Edits to a minibinder against pilus assembly protein HicB

The target was pilus assembly protein HicB: MAKRILVTIEFGEDGTYSCYSEQPIGDYALIDGDGASVAEAKKDFLNAVEECRQAHPDDTRYSNLAFEYKYDLRSFFNYFNFLNVTEIAKRAGVNPSLMRQYTSGVKTAGETTYKKLSSCISQIKSELQTASF

The starting minibinder was: MVRIDGRSIRVEGDPEAVRDAEAELERYFEEEAPPLSERRKERMRRAVREAREAVERRYAEEEARR

Predicted starting complex, target first:
């Protein structure tokens, strides 16, 4: 059974993307990847993980890993810039003014807000799967 | 101890070895690091703090089992 690792995708102030682990992998407290696109940042992150595995070839903590990618809120809505932030906030039960602060990076959202948004996006994905023209 | 390899941070050792890990990270920010955003620095601080605390918790649990 693969160990699941949470990996965050973040839009950097310099216009690049970061892809980093949310939790330790073995003795590594943080592994980071960077790129000009999400795909490049993911590839760089995976290369960094492989470098760590090769540096510790007998250590099974670096093998059999599965990555779950999640965006931070600013990065998420920058990447999916066709989504209406205000309408998503309303649907999720999040104050739209606060939501704009989270997506602009002025404030950091807490766990409760992330759960509301994750649930909202999950519901939208489900509805879209069964919707057709 | 804290080891920083561009994209990776390792925190290794027993409680004595990691006691100053957060201070080691701050020295890295002051002396070696390229310009980093405050968001990225805070991410690194959290990772190092949590790793140090995990080491300390592990050793405290081992002692309590005696």
């Amino acid at each position: 059974m693969a160990k699941r690792i949470l990996v965050t995708i973040e839009f950097g102030e310099d216009g690049t993307y970061s892809c980093y682990s949310e939790q330790p992998i073995g003795d590594y407290a943080l592994i980071d990847g960077d790129g000009a696109s999400v795909a490049e940042a993911k590839k760089d992150f995976l290369n960094a993980v492989e470098e760590c595995r090769q540096a510790h070839p007998d250590d099974t903590r670096y093998s059999n890993l599965a990555f779950e990618y999640k965006y931070d809120l600013r990065s998420f809505f920058n990447y999916f810039n066709f989504l209406n932030v205000t309408e998503i906030a309303k649907r999720a039960g999040v104050n739209p003014s606060l939501m704009r602060q989270y997506t602009s990076g002025v404030k950091t959202a807490g766990e409760t807000t992330y759960k509301k948004l994750s649930s909202c996006i999950s519901q939208i994905k489900s509805e879209l799967q069964t919707a057709s023209f | 101890m804290v080891r920083i390899d561009g994209r990776s941070i390792r925190v290794e050792g027993d409680p004595e070895a990691v006691r100053d890990a957060e201070a080691e990270l701050e020295r890295y920010f002051e002396e070696e690091a390229p310009p980093l955003s405050e968001r990225r620095k805070e991410r690194m601080r959290r990772a190092v703090r949590e790793a140090r605390e995990a080491v300390e918790r592990r050793y405290a649990e081992e002692e309590a089992r005696r």

Every structure and binding outcome described here was predicted by computation, not measured.

The first mutant, carrying R39K and R43W in binder helix 2, was predicted to bind worse than the starting design. Both arginines had formed salt bridges with target E10, and binder R43 another with target D32. The mutant could not be placed reliably on HicB, so its contacts were unknown.

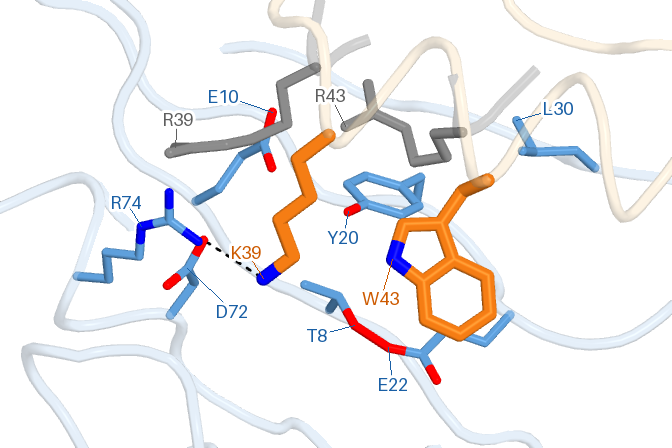
R39K and R43W near target E10, Y20 and L30, with old side chains gray, new ones orange and target residues blue. Only one of the repeated predictions is pictured each time, with dashes for its possible hydrogen bonds; the description keeps to bonds found in a majority of the models.

Combining S8F with R39E also gave a poorer predicted binder. On binder strand 2, F8 kept the serine's contact with target Y28 and added I31, A48 and C52. Binder E39 paired with target R74 but lay near the acidic target residues E10 and D72, where repulsion may have outweighed the added packing.

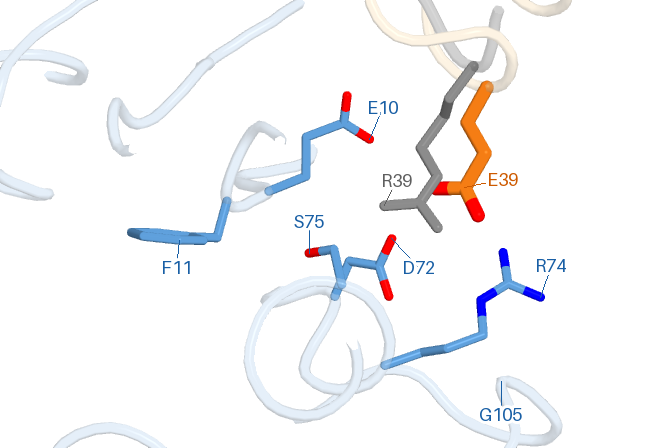
R39E with target E10, D72 and R74.

The R10N/R43E mutant was predicted to bind far worse. Binder R10 had rested against target D27 and Y28 and hydrogen-bonded to H56. No dependable complex emerged, although a glutamate facing target E10 and D32, the former partners of binder R43, was a plausible liability.

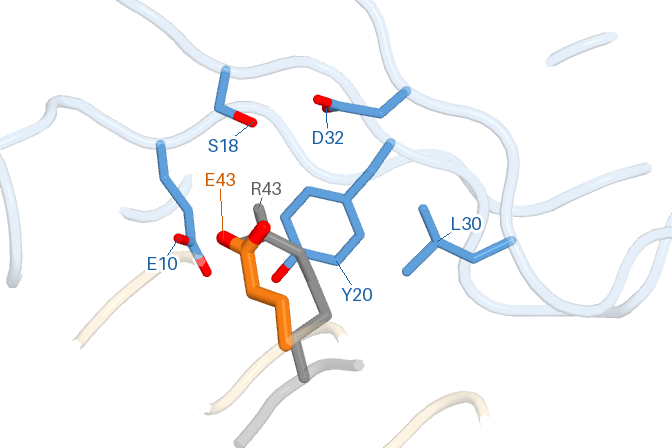
R43E with target E10, Y20 and D32.

Y28W, in binder helix 1, left predicted binding about the same. Neither ring made lasting contact with HicB, which probably explained the tolerance. The starting design remained the current lead.

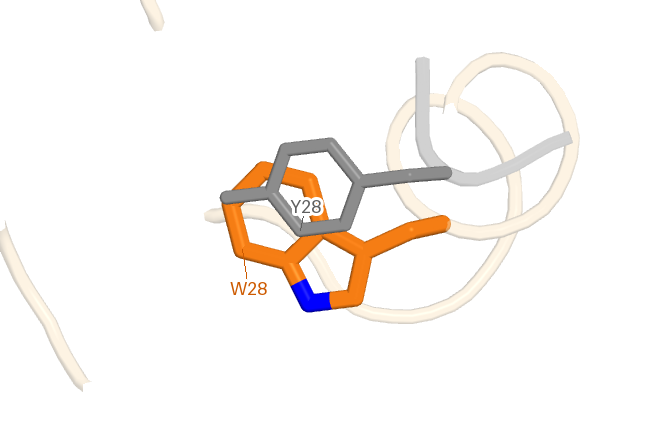
Binder edit Y28W, with no target residue close enough to draw.

With S8F and R10A, the binder was predicted to bind about as well as the current lead. Binder F8 extended its packing from target Y28 to I31 and C52, while binder A10 retained target Y28 but gave up D27 and H56. A gain and a loss along the strand may have cancelled.

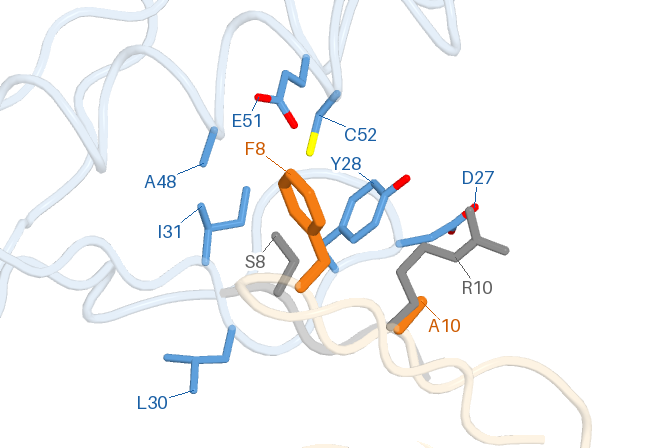
S8F and R10A beside target D27, Y28, I31 and C52.

I9V produced a better predicted binder and became the current lead. Like isoleucine, valine at this strand position lay against target L30 and made backbone hydrogen bonds with A29 and L30, so its own contacts did not explain the gain. Elsewhere, binder R7 now touched target D44 and binder R43 hydrogen-bonded to target S18, perhaps because the smaller side chain let the interface settle.

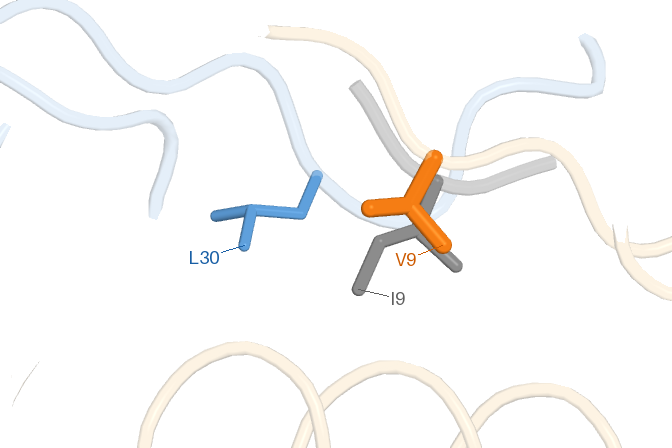
I9V beside target L30.

Adding G6R and S8T gave a mutant predicted to bind better, and both edits were carried forward. In the binder loop, glycine had made no persistent contact, whereas R6 formed a salt bridge with target D44. Binder T8 kept target Y28 and also reached I31. Charge pairing could have helped, as could threonine's extra methyl group and preference for strands, but the contributions were not separated.

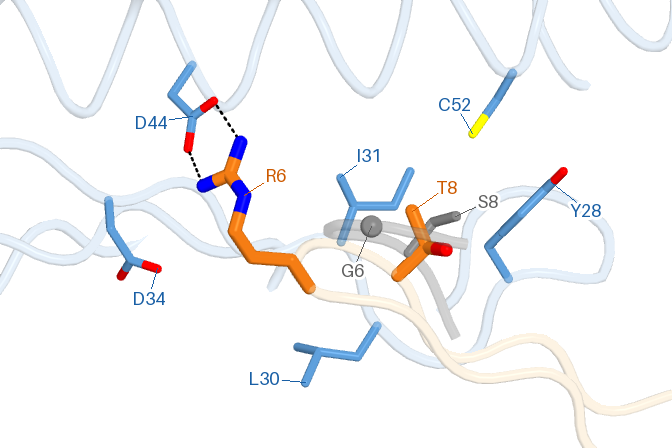
G6R and S8T with target Y28, I31, D34 and D44.

R10F made no appreciable difference to predicted binding, and the current lead stood. Phenylalanine preserved the arginine's packing with target D27 and Y28 and added H56, suggesting that this strand position did not need a positive charge.

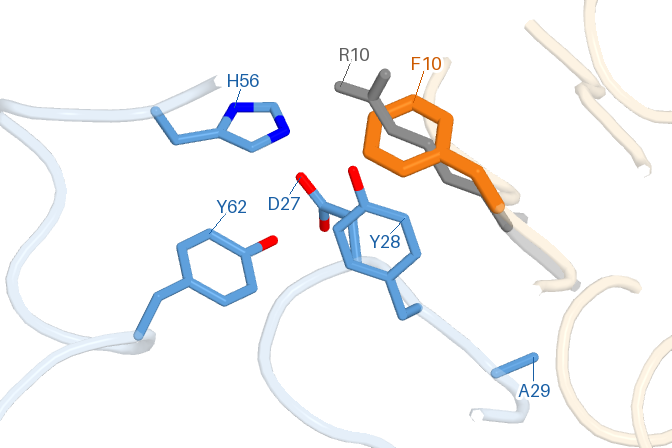
R10F among target D27, Y28 and H56.

The V9M/R39L mutant was a far poorer predicted binder. Binder V9 had sat against target L30, and binder R39 had paired with target E10. A longer side chain might have disturbed the strand pairing, and leucine could not form a salt bridge, but the modelled complex was too uncertain to support either explanation.

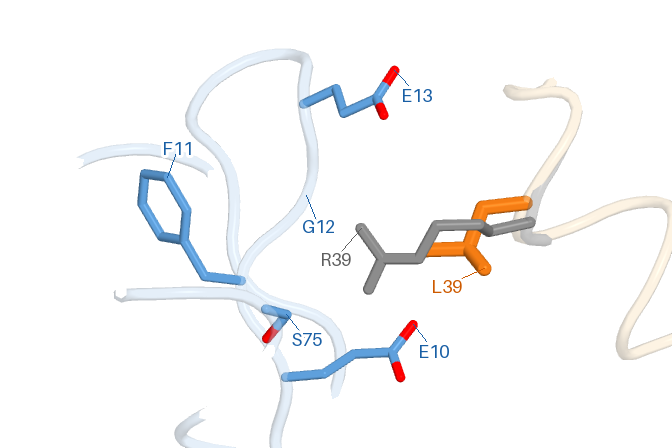
R39L near target E10 and G12, with the mutant laid onto the earlier design's pose.

R43S alone was predicted to bind far worse. Arginine had bridged target E10 and D32 and hydrogen-bonded to S18; serine kept only the contact with target Y20 and found a hydrogen bond to E22. The binder shifted, separating its R6 from target D44 and its T8 from target I31. The long, positive side chain therefore appeared to anchor the binder's position.

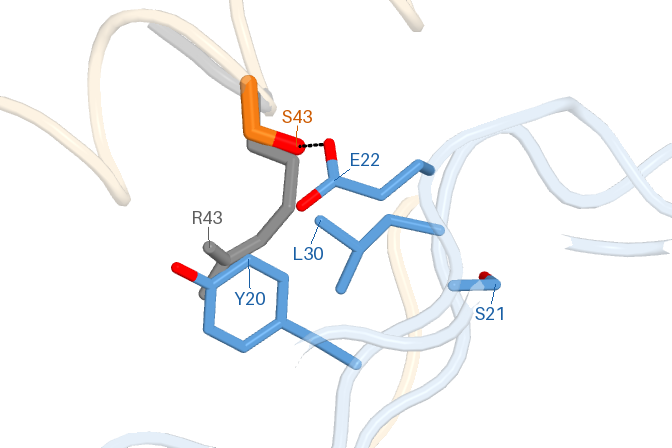
R43S near target Y20 and E22, with the old binder laid onto the new pose.

Together, T8Y and A51L made a much poorer predicted binder. Binder Y8 added target C52 to Y28 and I31, and L51 in helix 2 met target P24 and A29, where alanine had only grazed A29. However, binder R7 lost its salt bridge to target D44, and binder V9 its packing with target L30. Bulk at either edited site may have pried these contacts apart.

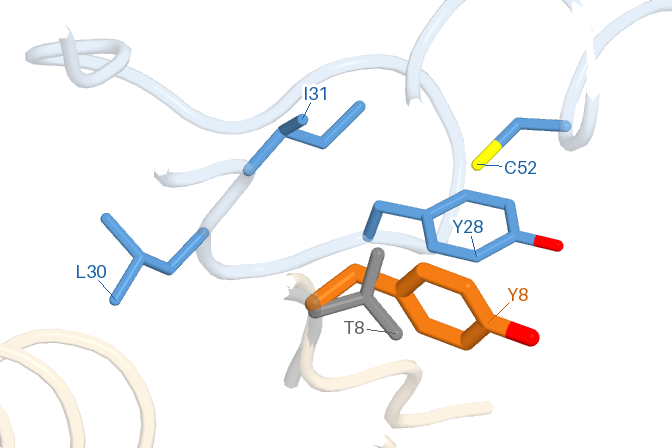
T8Y with target Y28, I31 and C52.

R10F paired with S37P was predicted to bind better, and this mutant became the current lead. Binder F10 again reached target H56, and P37 rested on target D14, where the loop serine had made no regular contact. Nearby, binder R39 lost its salt bridge to target E10 and gained a hydrogen bond to the backbone of T16. Because R10F alone had been neutral on the same lead, the gain pointed to proline, by itself or with F10, possibly through stiffening of the loop before helix 2.

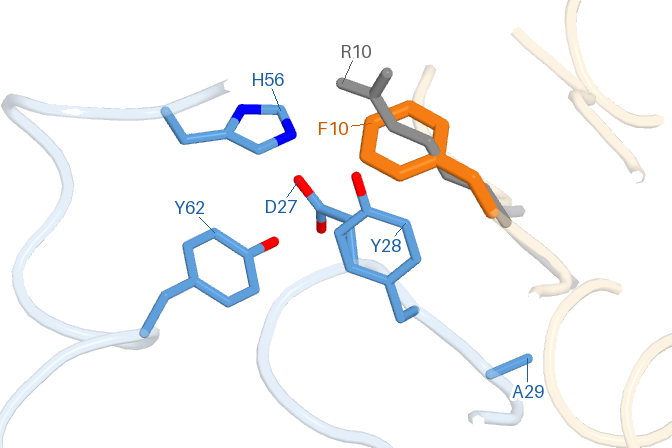
R10F beside target D27, Y28 and H56.

Predicted binding was essentially unchanged by R7N, which was not kept. Asparagine lost this loop position's salt bridges to target D44 and E51, but hydrogen-bonded to D44 and the D32 backbone, and preserved both the backbone pairing with D32 and the contact with A48. Neutral hydrogen bonds apparently could stand in for charge here.

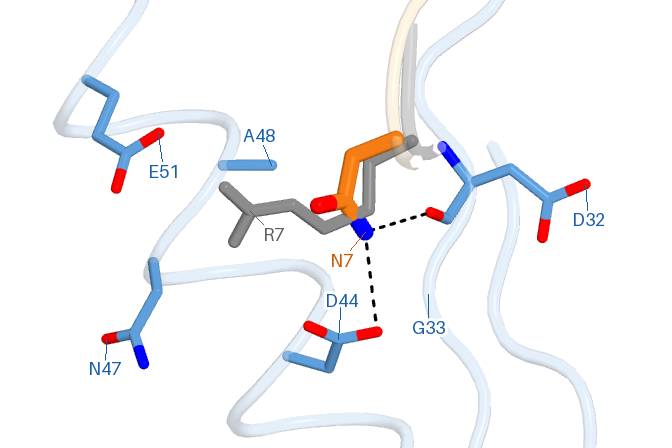
R7N with target D32, D44, A48 and E51.

R43M yielded a poorer predicted binder than the current lead. Methionine lay against target Y20 and L30 but lacked the arginine's polar links to target E10, D32 and S18, and binder R6 lost its salt bridge to target D44. Hydrophobic packing seemed to replace only part of what arginine supplied.

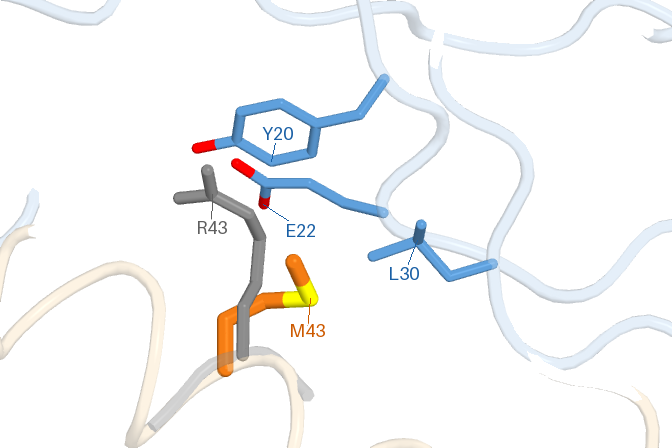
R43M near target Y20 and L30, with the old binder laid onto the new pose.

The R7M/R43Y mutant was predicted to bind far worse. Binder M7 still touched target D32, but without the backbone hydrogen bond or the salt bridges to D44 and E51. Binder Y43 contacted target Y20, E22 and L30 instead of bridging E10 and D32, and binder R39 lost contacts with target G12, D14 and T16. Removing two positive charges from this acidic interface was a likely cause, though neither edit was tested alone.

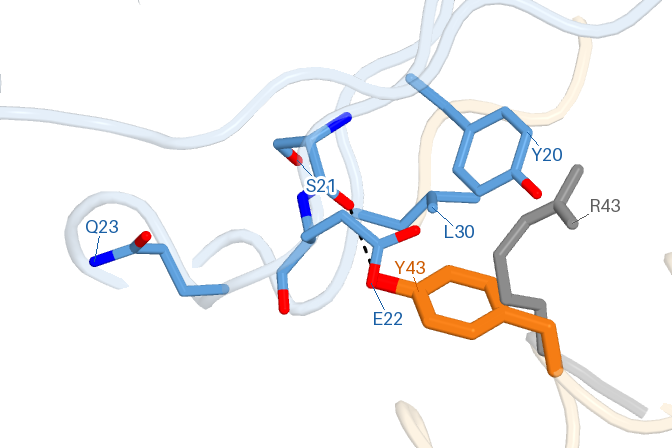
R43Y near target Y20, E22 and L30, with the old binder laid onto the new pose.

R6I with T8S was predicted to bind worse. Binder R6 had paired with target D34 and D44, whereas isoleucine found no stable partner, and binder S8 kept target Y28 but lost I31. This mirrored the G6R/S8T result, again without showing which position mattered more.

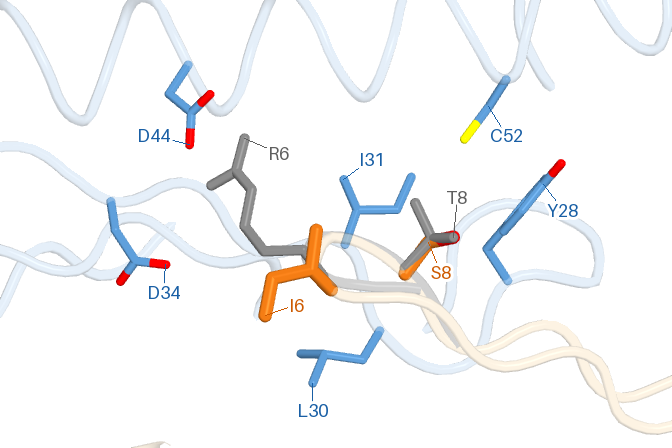
R6I and T8S with target Y28, I31, D34 and D44.

The best design overall carried G6R, S8T, I9V, R10F and S37P, and was predicted to bind far better than the starting design, in a confidently modelled complex.

Its sequence was: MVRIDRRTVFVEGDPEAVRDAEAELERYFEEEAPPLPERRKERMRRAVREAREAVERRYAEEEARR

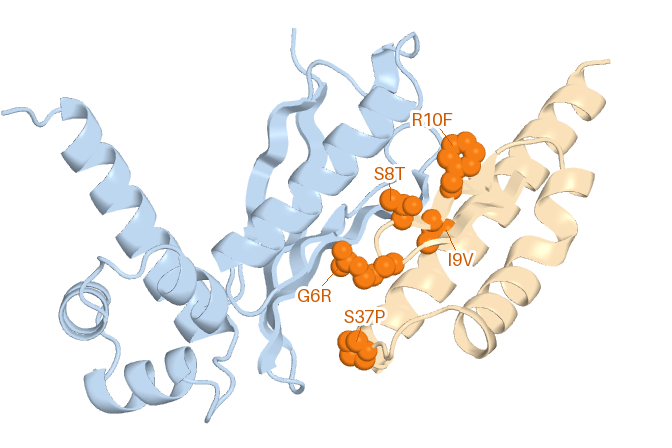
The final complex, with the target pale blue, the binder pale orange and side chains that differ from the start as orange spheres.

The predictions favored a binder whose residues 7, 9 and 11 paired with the target backbone at D32, L30, A29 and D27. Along this stretch they preferred compact, branched side chains: valine at 9 against target L30 and threonine at 8 against target Y28 and I31, the latter together with arginine at 6 facing target D34 and D44. Position 7 accepted arginine or asparagine, and position 10 arginine or phenylalanine.

Around binder helix 2, they favored proline at 37, and the best design kept arginines at 39 and 40 beside target aspartates, with M44 and A47 covering target L30. The clearest preference was for arginine at 43, between target E10 and D32, since every mutant lacking it was a poorer predicted binder. On the weaker evidence of paired edits, the predictions also argued against replacing binder R39, placing hydrophobic residues at 6 or 7, and adding bulk at 9 or at 8 and 51 together.